The target is the phosphopantetheine-binding protein, or a domain of it, from Saccharophagus degradans.

Target sequence: MSDQKQELTSWVVSQVSQLLMISEEDISTQANFFELGLDSQDHMAIIADLNEKLGTQFKTKVVDEHGTIEKLVAYVVENANEAQAV

Starting nanobody, numbered sequentially along the chain: QVQLVESGGGLVRTGGSLRLSCAASGSSSDILLTKWYRQAPGLQREWIATIRHDGRALYASSVEGRFTGSRENEETVYLYLNNLEPEDTAVYYCEVYLRRSGRSYWGQGTQVTVSS

Co-folded model of the target and the binder:
């Protein structure tokens, strides 16, 4: 569980770093996505890339409801194992 | 070597407006992100706005529609505070992230006081 969360967290931080052009070390996993500087199109891109990576079909609203990296990863890990299995 | 200065605070009546500025000066200023926070006495610091280098601005729901952020140039960002209410009374801080240094810098804050 913690290894899966750690891997996904690092991956999301990398996506945010590329979108914002800031160092991964400066990205708080506890800050709201809008506070980090990610707009709605960035939210859509993160979900699209996450679905491709995991083979899931999460909707964009998941980012709205789980609006930090930490919350998003926790939700995805819990629900990818339970709800998104083929 | 980089010096960050907030300014533009003051005393204003309910319904009034102020313009805050966040200016970074130094030999290698290159603002990538500017974030605005505020802190009222006895409360936790609250994020209110993020202005990206390309001028896009993102707002907390508490200020959306009333506050507008804009980039003036590579060193200066403004935050326009409109339709101010007593609940907006706080010290306003900016944090800037400089691209070349990879560091964040904070100002000392500017007081905004809204009287009824």
């Amino acid at each position: 569980m913690s290894d899966q969360k750690q891997e996904l967290t690092s991956w999301v931080v990398s996506q945010v770093s590329q979108l914002l052009m800031i160092s991964e070390e400066d990205i708080s996993t506890q800050a709201n996505f809008f506070e980090l500087g990610l707009d709605s199109q960035d939210h859509m891109a993160i979900i699209a890339d996450l679905n491709e990576k995991l083979g899931t079909q999460f909707k964009t609203k998941v980012v709205d409801e789980h609006g930090t990296i930490e919350k998003l990863v926790a939700y995805v890990v819990e629900n990818a194992n339970e709800a998104q299995a083929v | 070597q980089v010096q960050l200065v907030e300014s533009g605070g003051g005393l204003v009546r309910t319904g009034g407006s102020l313009r805050l500025s966040c200016a970074a000066s130094g030999s290698s200023s290159d603002i990538l992100l500017t974030k605005w926070y505020r802190q009222a006495p006895g409360l936790q610091r609250e994020w209110i706005a993020t202005i990206r280098h390309d001028g896009r601005a993102l707002y907390a729901s508490s200020v959306e529609g009333r506050f507008t952020g804009s980039r003036e140039n590579e060193e200066t960002v403004y935050l326009y505070l409109n339709n101010l209410e007593p609940e907006d009374t706080a010290v306003y801080y900016c944090e800037v992230y400089l691209r070349r240094s990879g560091r964040s810098y904070w100002g000392q804050g500017t007081q905004v006081t809204v009287s009824s």

Every structure and outcome here is computed, and none has been confirmed by experiment.

## Step 1: D30G, L32A and G102R

Together, the binder mutations D30G, L32A and G102R are predicted to improve binding, and the variant becomes the current lead. In CDR3, G102 only grazes target D26, whereas R102 lies against target E25 and forms a salt bridge with it. In CDR1, L32 rests on target M21, while the smaller A32 just brushes that region. Position 30 has no steady contact in either form.

Elsewhere, binder R52 gains contact with target L20 and a hydrogen bond to the target L19 backbone, and binder H53 settles on target M21. Binder Y97 loses its hydrogen bonds to target S23 and D26. The new charge pair and the closer CDR2 fit may both help, but no single mutation can take the credit.

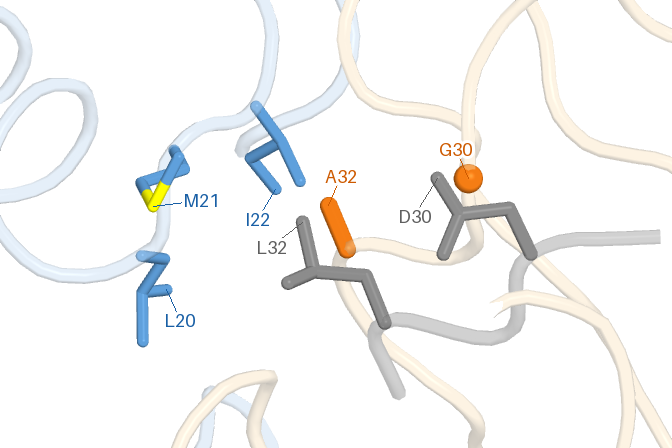
L32A and D30G, with old side chains in gray, new ones in orange and target L20, M21 and I22 in blue. In every panel, a dashed line is a polar contact in that particular model; the text goes by what most predictions agree on, which may be fewer bonds.

## Step 2: L33T

L33T is predicted to be very harmful. In the current lead, this CDR1 leucine lies against target I22, a loop residue, and with threonine the binder cannot be placed reliably on the target. A shorter, more polar side chain probably covers the hydrophobic isoleucine poorly.

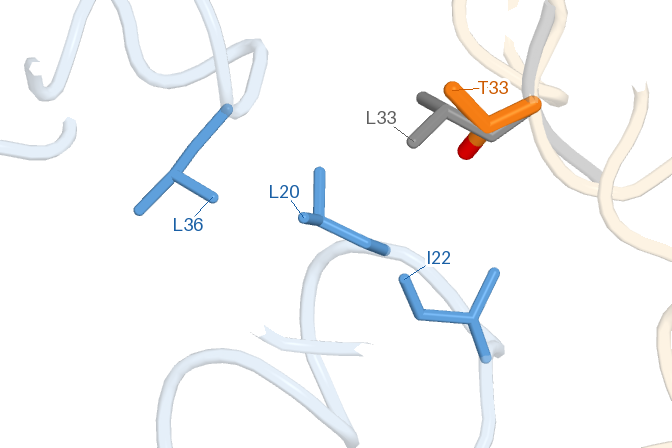
L33T laid onto the current lead's pose, with target L20, I22 and L36.

## Step 3: L33V, R56Y and S104P

The combination of L33V, R56Y and S104P is far inferior by the score, and it yields no dependable complex. Valine shortens the side chain facing target I22. Tyrosine cannot replace the salt bridges from CDR2 residue R56 to target D39 and D42, and proline constrains the CDR3 backbone where S104 skims target D26. Any of these could be responsible.

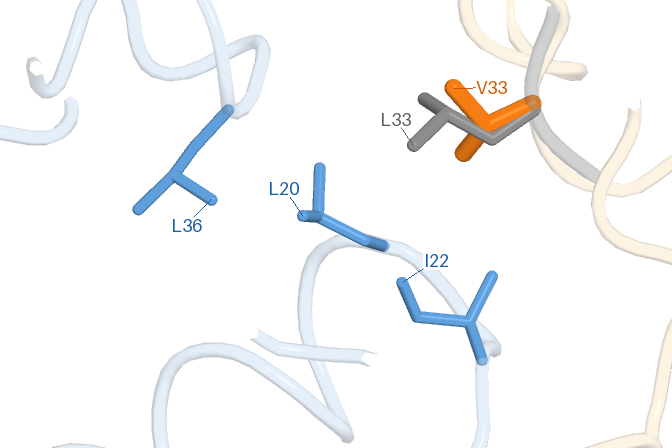
L33V superimposed on the current lead's pose, beside target L20, I22 and L36.

## Step 4: A32R

A32R is predicted to impair binding severely. The binder's alanine makes only glancing contact with target L20, M21 and I22, and with arginine the binding mode becomes uncertain. A long, charged side chain is plausibly hard to accommodate beside this nonpolar stretch, so even a lightly engaged position can be selective.

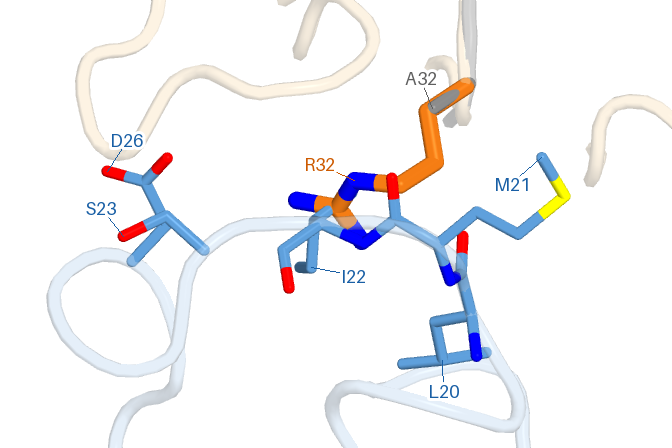
A32R laid onto the current lead's pose, with target L20, M21, I22, S23 and D26.

## Step 5: S101L

By the score, S101L is inferior to the current lead. The CDR3 serine lightly touches target S23 and D26, and leucine retains only the faint contact with D26. This polar edge may offer a hydrophobic side chain little, though such slight contacts do not really explain the loss.

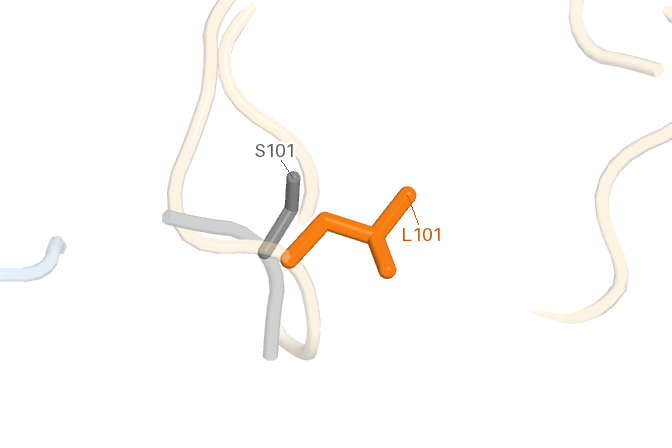
S101L, with no target residue close enough to be drawn.

## Step 6: R52S, Y97L and R102S

Making R52S, Y97L and R102S at once is predicted to be very harmful, and no reliable arrangement of the two proteins emerges. In the current lead, CDR2 residue R52 hydrogen bonds to the backbone of target L19 and G37, leans on L20 and pairs with D42. In CDR3, Y97 covers target I22 and D26, and R102 pairs with target E25. Serine has neither the reach nor the charge of arginine, but the cost cannot be divided among the mutations.

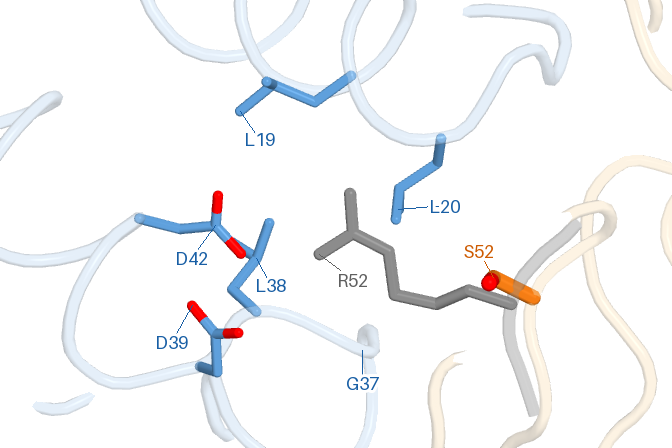
R52S overlaid on the current lead's pose, with target L19, L20, G37, L38, D39 and D42.

## Step 7: L58A, R99K and S101K

The variant carrying L58A, R99K and S101K is far inferior by the score. In CDR2, L58 spans target F34, G37 and D39, whereas alanine reaches only F34. Binder R52 also loses its hydrogen bond to the target G37 backbone. In CDR3, K99 grazes target M21 just as arginine does, and K101 has no steady contact. The thinner packing around target G37 is the likeliest cause, although L58A is not tested alone.

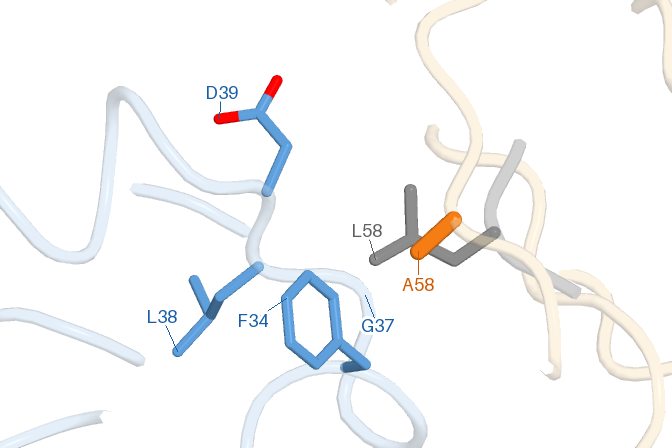
L58A beside target F34, G37, L38 and D39.

## Step 8: H53Y

H53Y is predicted to impair binding greatly. The CDR2 histidine sits against target M21, while the tyrosine variant has no trustworthy placement. The larger ring may fit this part of the target less well.

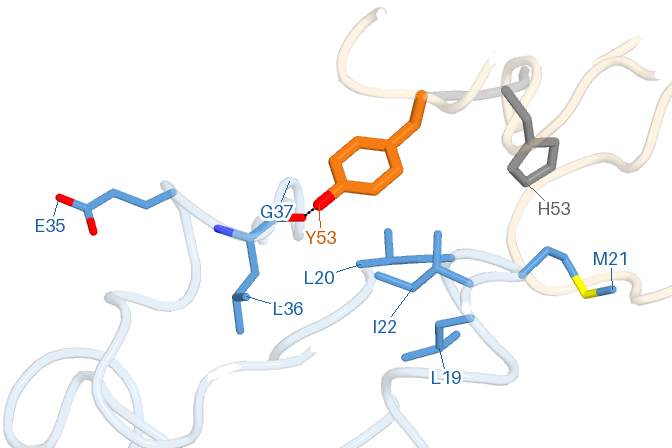
H53Y with target L19 to I22 and E35 to G37.

## Step 9: R103K

R103K is predicted to be harmless, but it brings no gain and is not kept. Either side chain at this CDR3 position only skims target D26. The result is consistent with a peripheral exchange that preserves positive charge.

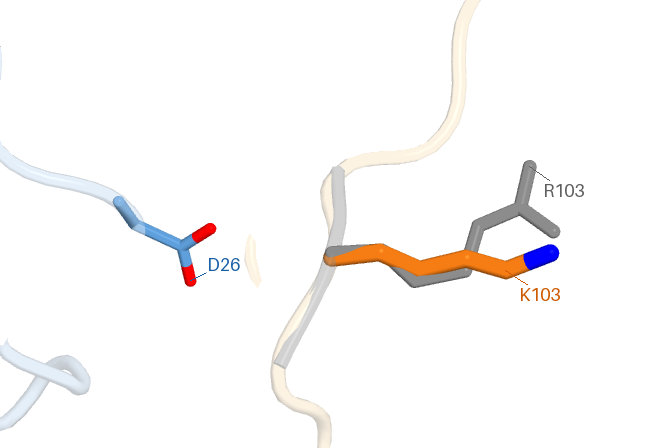
R103K near target D26.

## Step 10: L58T

L58T is superior by the score and joins the mutations from step 1 in the current lead. Threonine preserves leucine's contacts with target F34, G37 and D39 and adds a hydrogen bond to the F34 backbone. That bond probably accounts for the gain. Where a target exposes backbone beside a hydrophobic side chain, threonine can offer a hydroxyl to the one and a methyl group to the other.

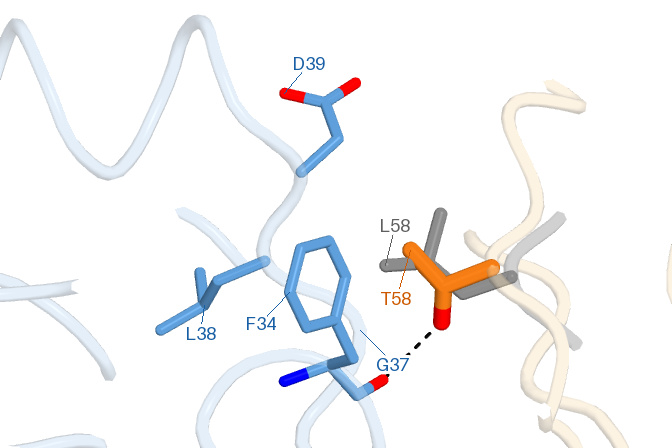
L58T beside target F34, G37, L38 and D39.

## Step 11: L33Y, R56Q and R103H

As a set, L33Y, R56Q and R103H are predicted to be very harmful, leaving the binder without a credible position on the target. Tyrosine puts a bulky ring where leucine meets target I22. Glutamine removes the charge of binder R56, which in the current lead bridges to target D39 and D42 and hydrogen bonds to Q41. Binder R103 hardly engages target D26, so the first two mutations are the stronger suspects, though neither is isolated.

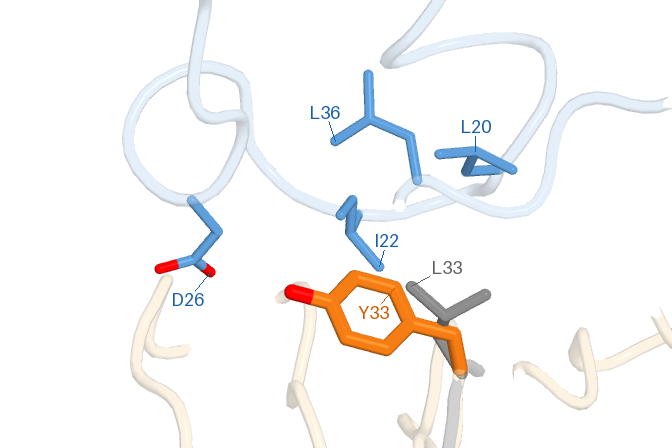
L33Y laid onto the current lead's pose, with target L20, I22, D26 and L36.

## Step 12: Y97Q

Y97Q is predicted to impair binding. The CDR3 tyrosine lies across target I22 and D26, whereas glutamine keeps only a marginal contact with I22. Because this tyrosine makes no hydrogen bond to the target in the current lead, its value seems to lie in the broad ring surface, which a flexible amide cannot supply.

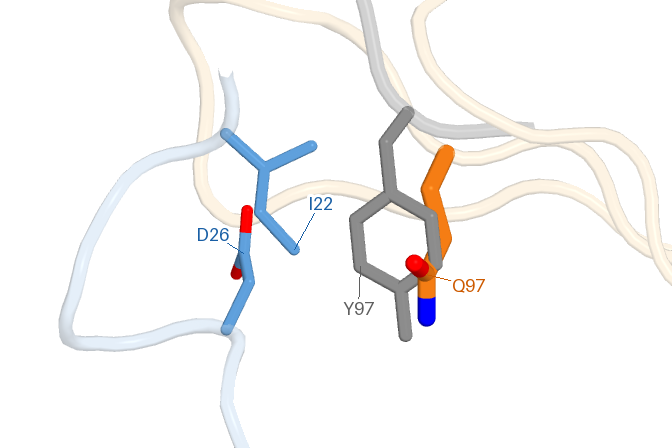
Y97Q with target I22 and D26.

## Step 13: H53Y

Tried again, now alongside T58, H53Y is inferior by the score. This time the complex can be modelled, and tyrosine contacts target L20 as well as the M21 that histidine already meets. The contacts do not explain the loss, but both tests favor histidine, and touching more of the target need not mean fitting it better.

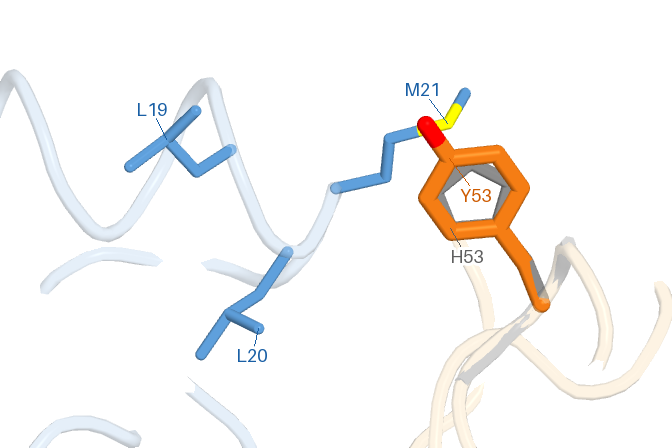
H53Y beside target L19, L20 and M21.

## Step 14: R99H

R99H leaves predicted binding essentially unchanged, and the current lead stands. Histidine at this CDR3 position rests on target M21, which arginine scarcely reaches. The closer contact brings no evident benefit, perhaps because binder H53 already covers part of that methionine.

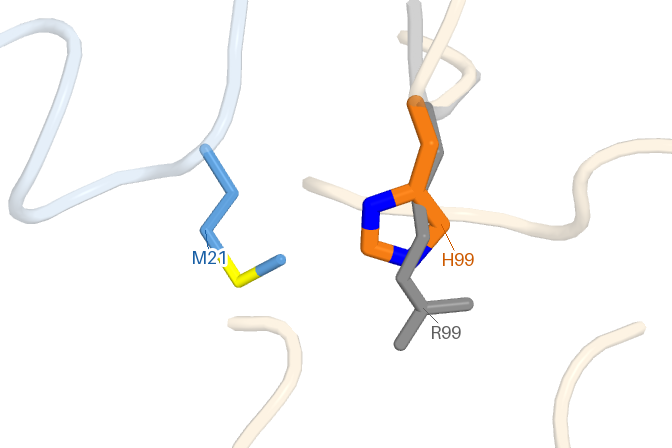
R99H near target M21.

## Step 15: S29A, T58V and S101L

S29A, T58V and S101L are predicted to be harmful in combination. Valine resembles threonine in shape and keeps the contacts with target F34, G37 and D39, but it lacks the hydroxyl that bonds to the F34 backbone. Binder A29 and L101 have no steady contact, and a hydrogen bond gained between framework Y37 and target E35 does not offset the loss. The result fits a role for the hydroxyl, yet S101L is unfavorable alone in step 5 and may contribute here.

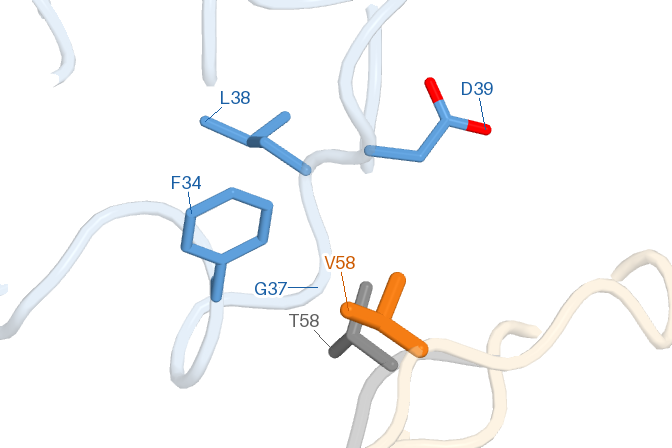
T58V beside target F34, G37, L38 and D39.

## Step 16: L33E

With L33E, the design is far inferior by the score and has no well-defined binding mode. Glutamate replaces the leucine lying on target I22 with a carboxylate. Burying that charge against a hydrophobic residue, on an otherwise acidic face of the target, is likely to be costly.

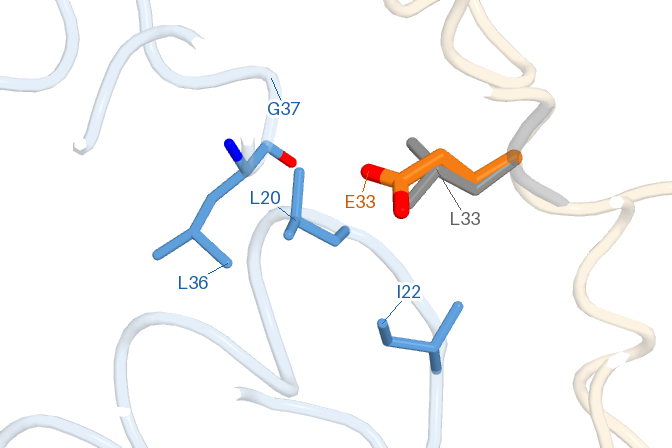
L33E superimposed on the current lead's pose, with target L20, I22, L36 and G37.

## Step 17: A32L

A32L, which restores the starting residue, is predicted to be harmless but no better, and it is not adopted. Leucine again rests on target M21, where alanine makes only fleeting contact, and binder Y97 gains hydrogen bonds to the backbone and side chain of target S23. These additions yield no net advantage. The tie suggests that the gain in step 1 owes more to D30G or G102R than to L32A.

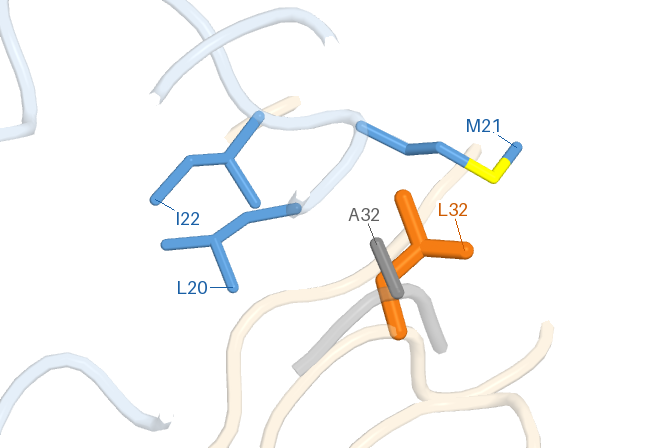
A32L with target L20, M21 and I22.

## The final design and what the target favors

The best design is the lead from step 10, which carries D30G, L32A, L58T and G102R. It is far superior to the starting nanobody by the score, and its interface is predicted with moderate confidence.

Final sequence: QVQLVESGGGLVRTGGSLRLSCAASGSSSGIALTKWYRQAPGLQREWIATIRHDGRATYASSVEGRFTGSRENEETVYLYLNNLEPEDTAVYYCEVYLRRSRRSYWGQGTQVTVSS

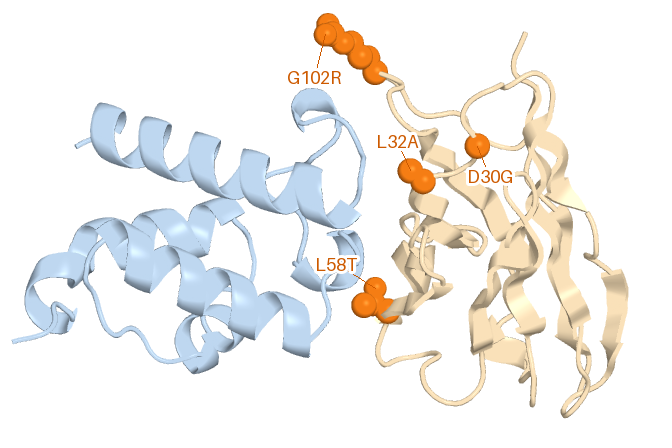
The whole final complex, with the target in pale blue, the binder in pale orange and side chains that differ from the start as orange spheres.

The predictions favor a binder that covers the target's hydrophobic L20 to I22 stretch with well-fitted side chains. On the binder, that means leucine at 33 and tyrosine at 97 against target I22, and histidine at 53 against target M21.

They also favor arginines at binder positions 52 and 56, facing the acidic patch of target D39 and D42. Arginine at 102 belongs to a helpful set of mutations, but its salt bridge to target E25 is not among the final design's steady contacts. Along target F34 to G37, framework W47 supplies packing, while binder T50 and T58 combine packing with hydrogen bonds to the backbone. Threonine at 58 is the one improvement traced to a single mutation.

The predictions disfavor polar or acidic replacements at binder position 33, arginine at 32, tyrosine at 53, glutamine at 97 and leucine at 101. Combinations that resize residue 33, remove the arginine at 52 or 56, or shrink residue 58 to alanine also fare badly. There is more freedom at the binder's margins, where alanine or leucine at 32, arginine or histidine at 99, and arginine or lysine at 103 serve about equally well.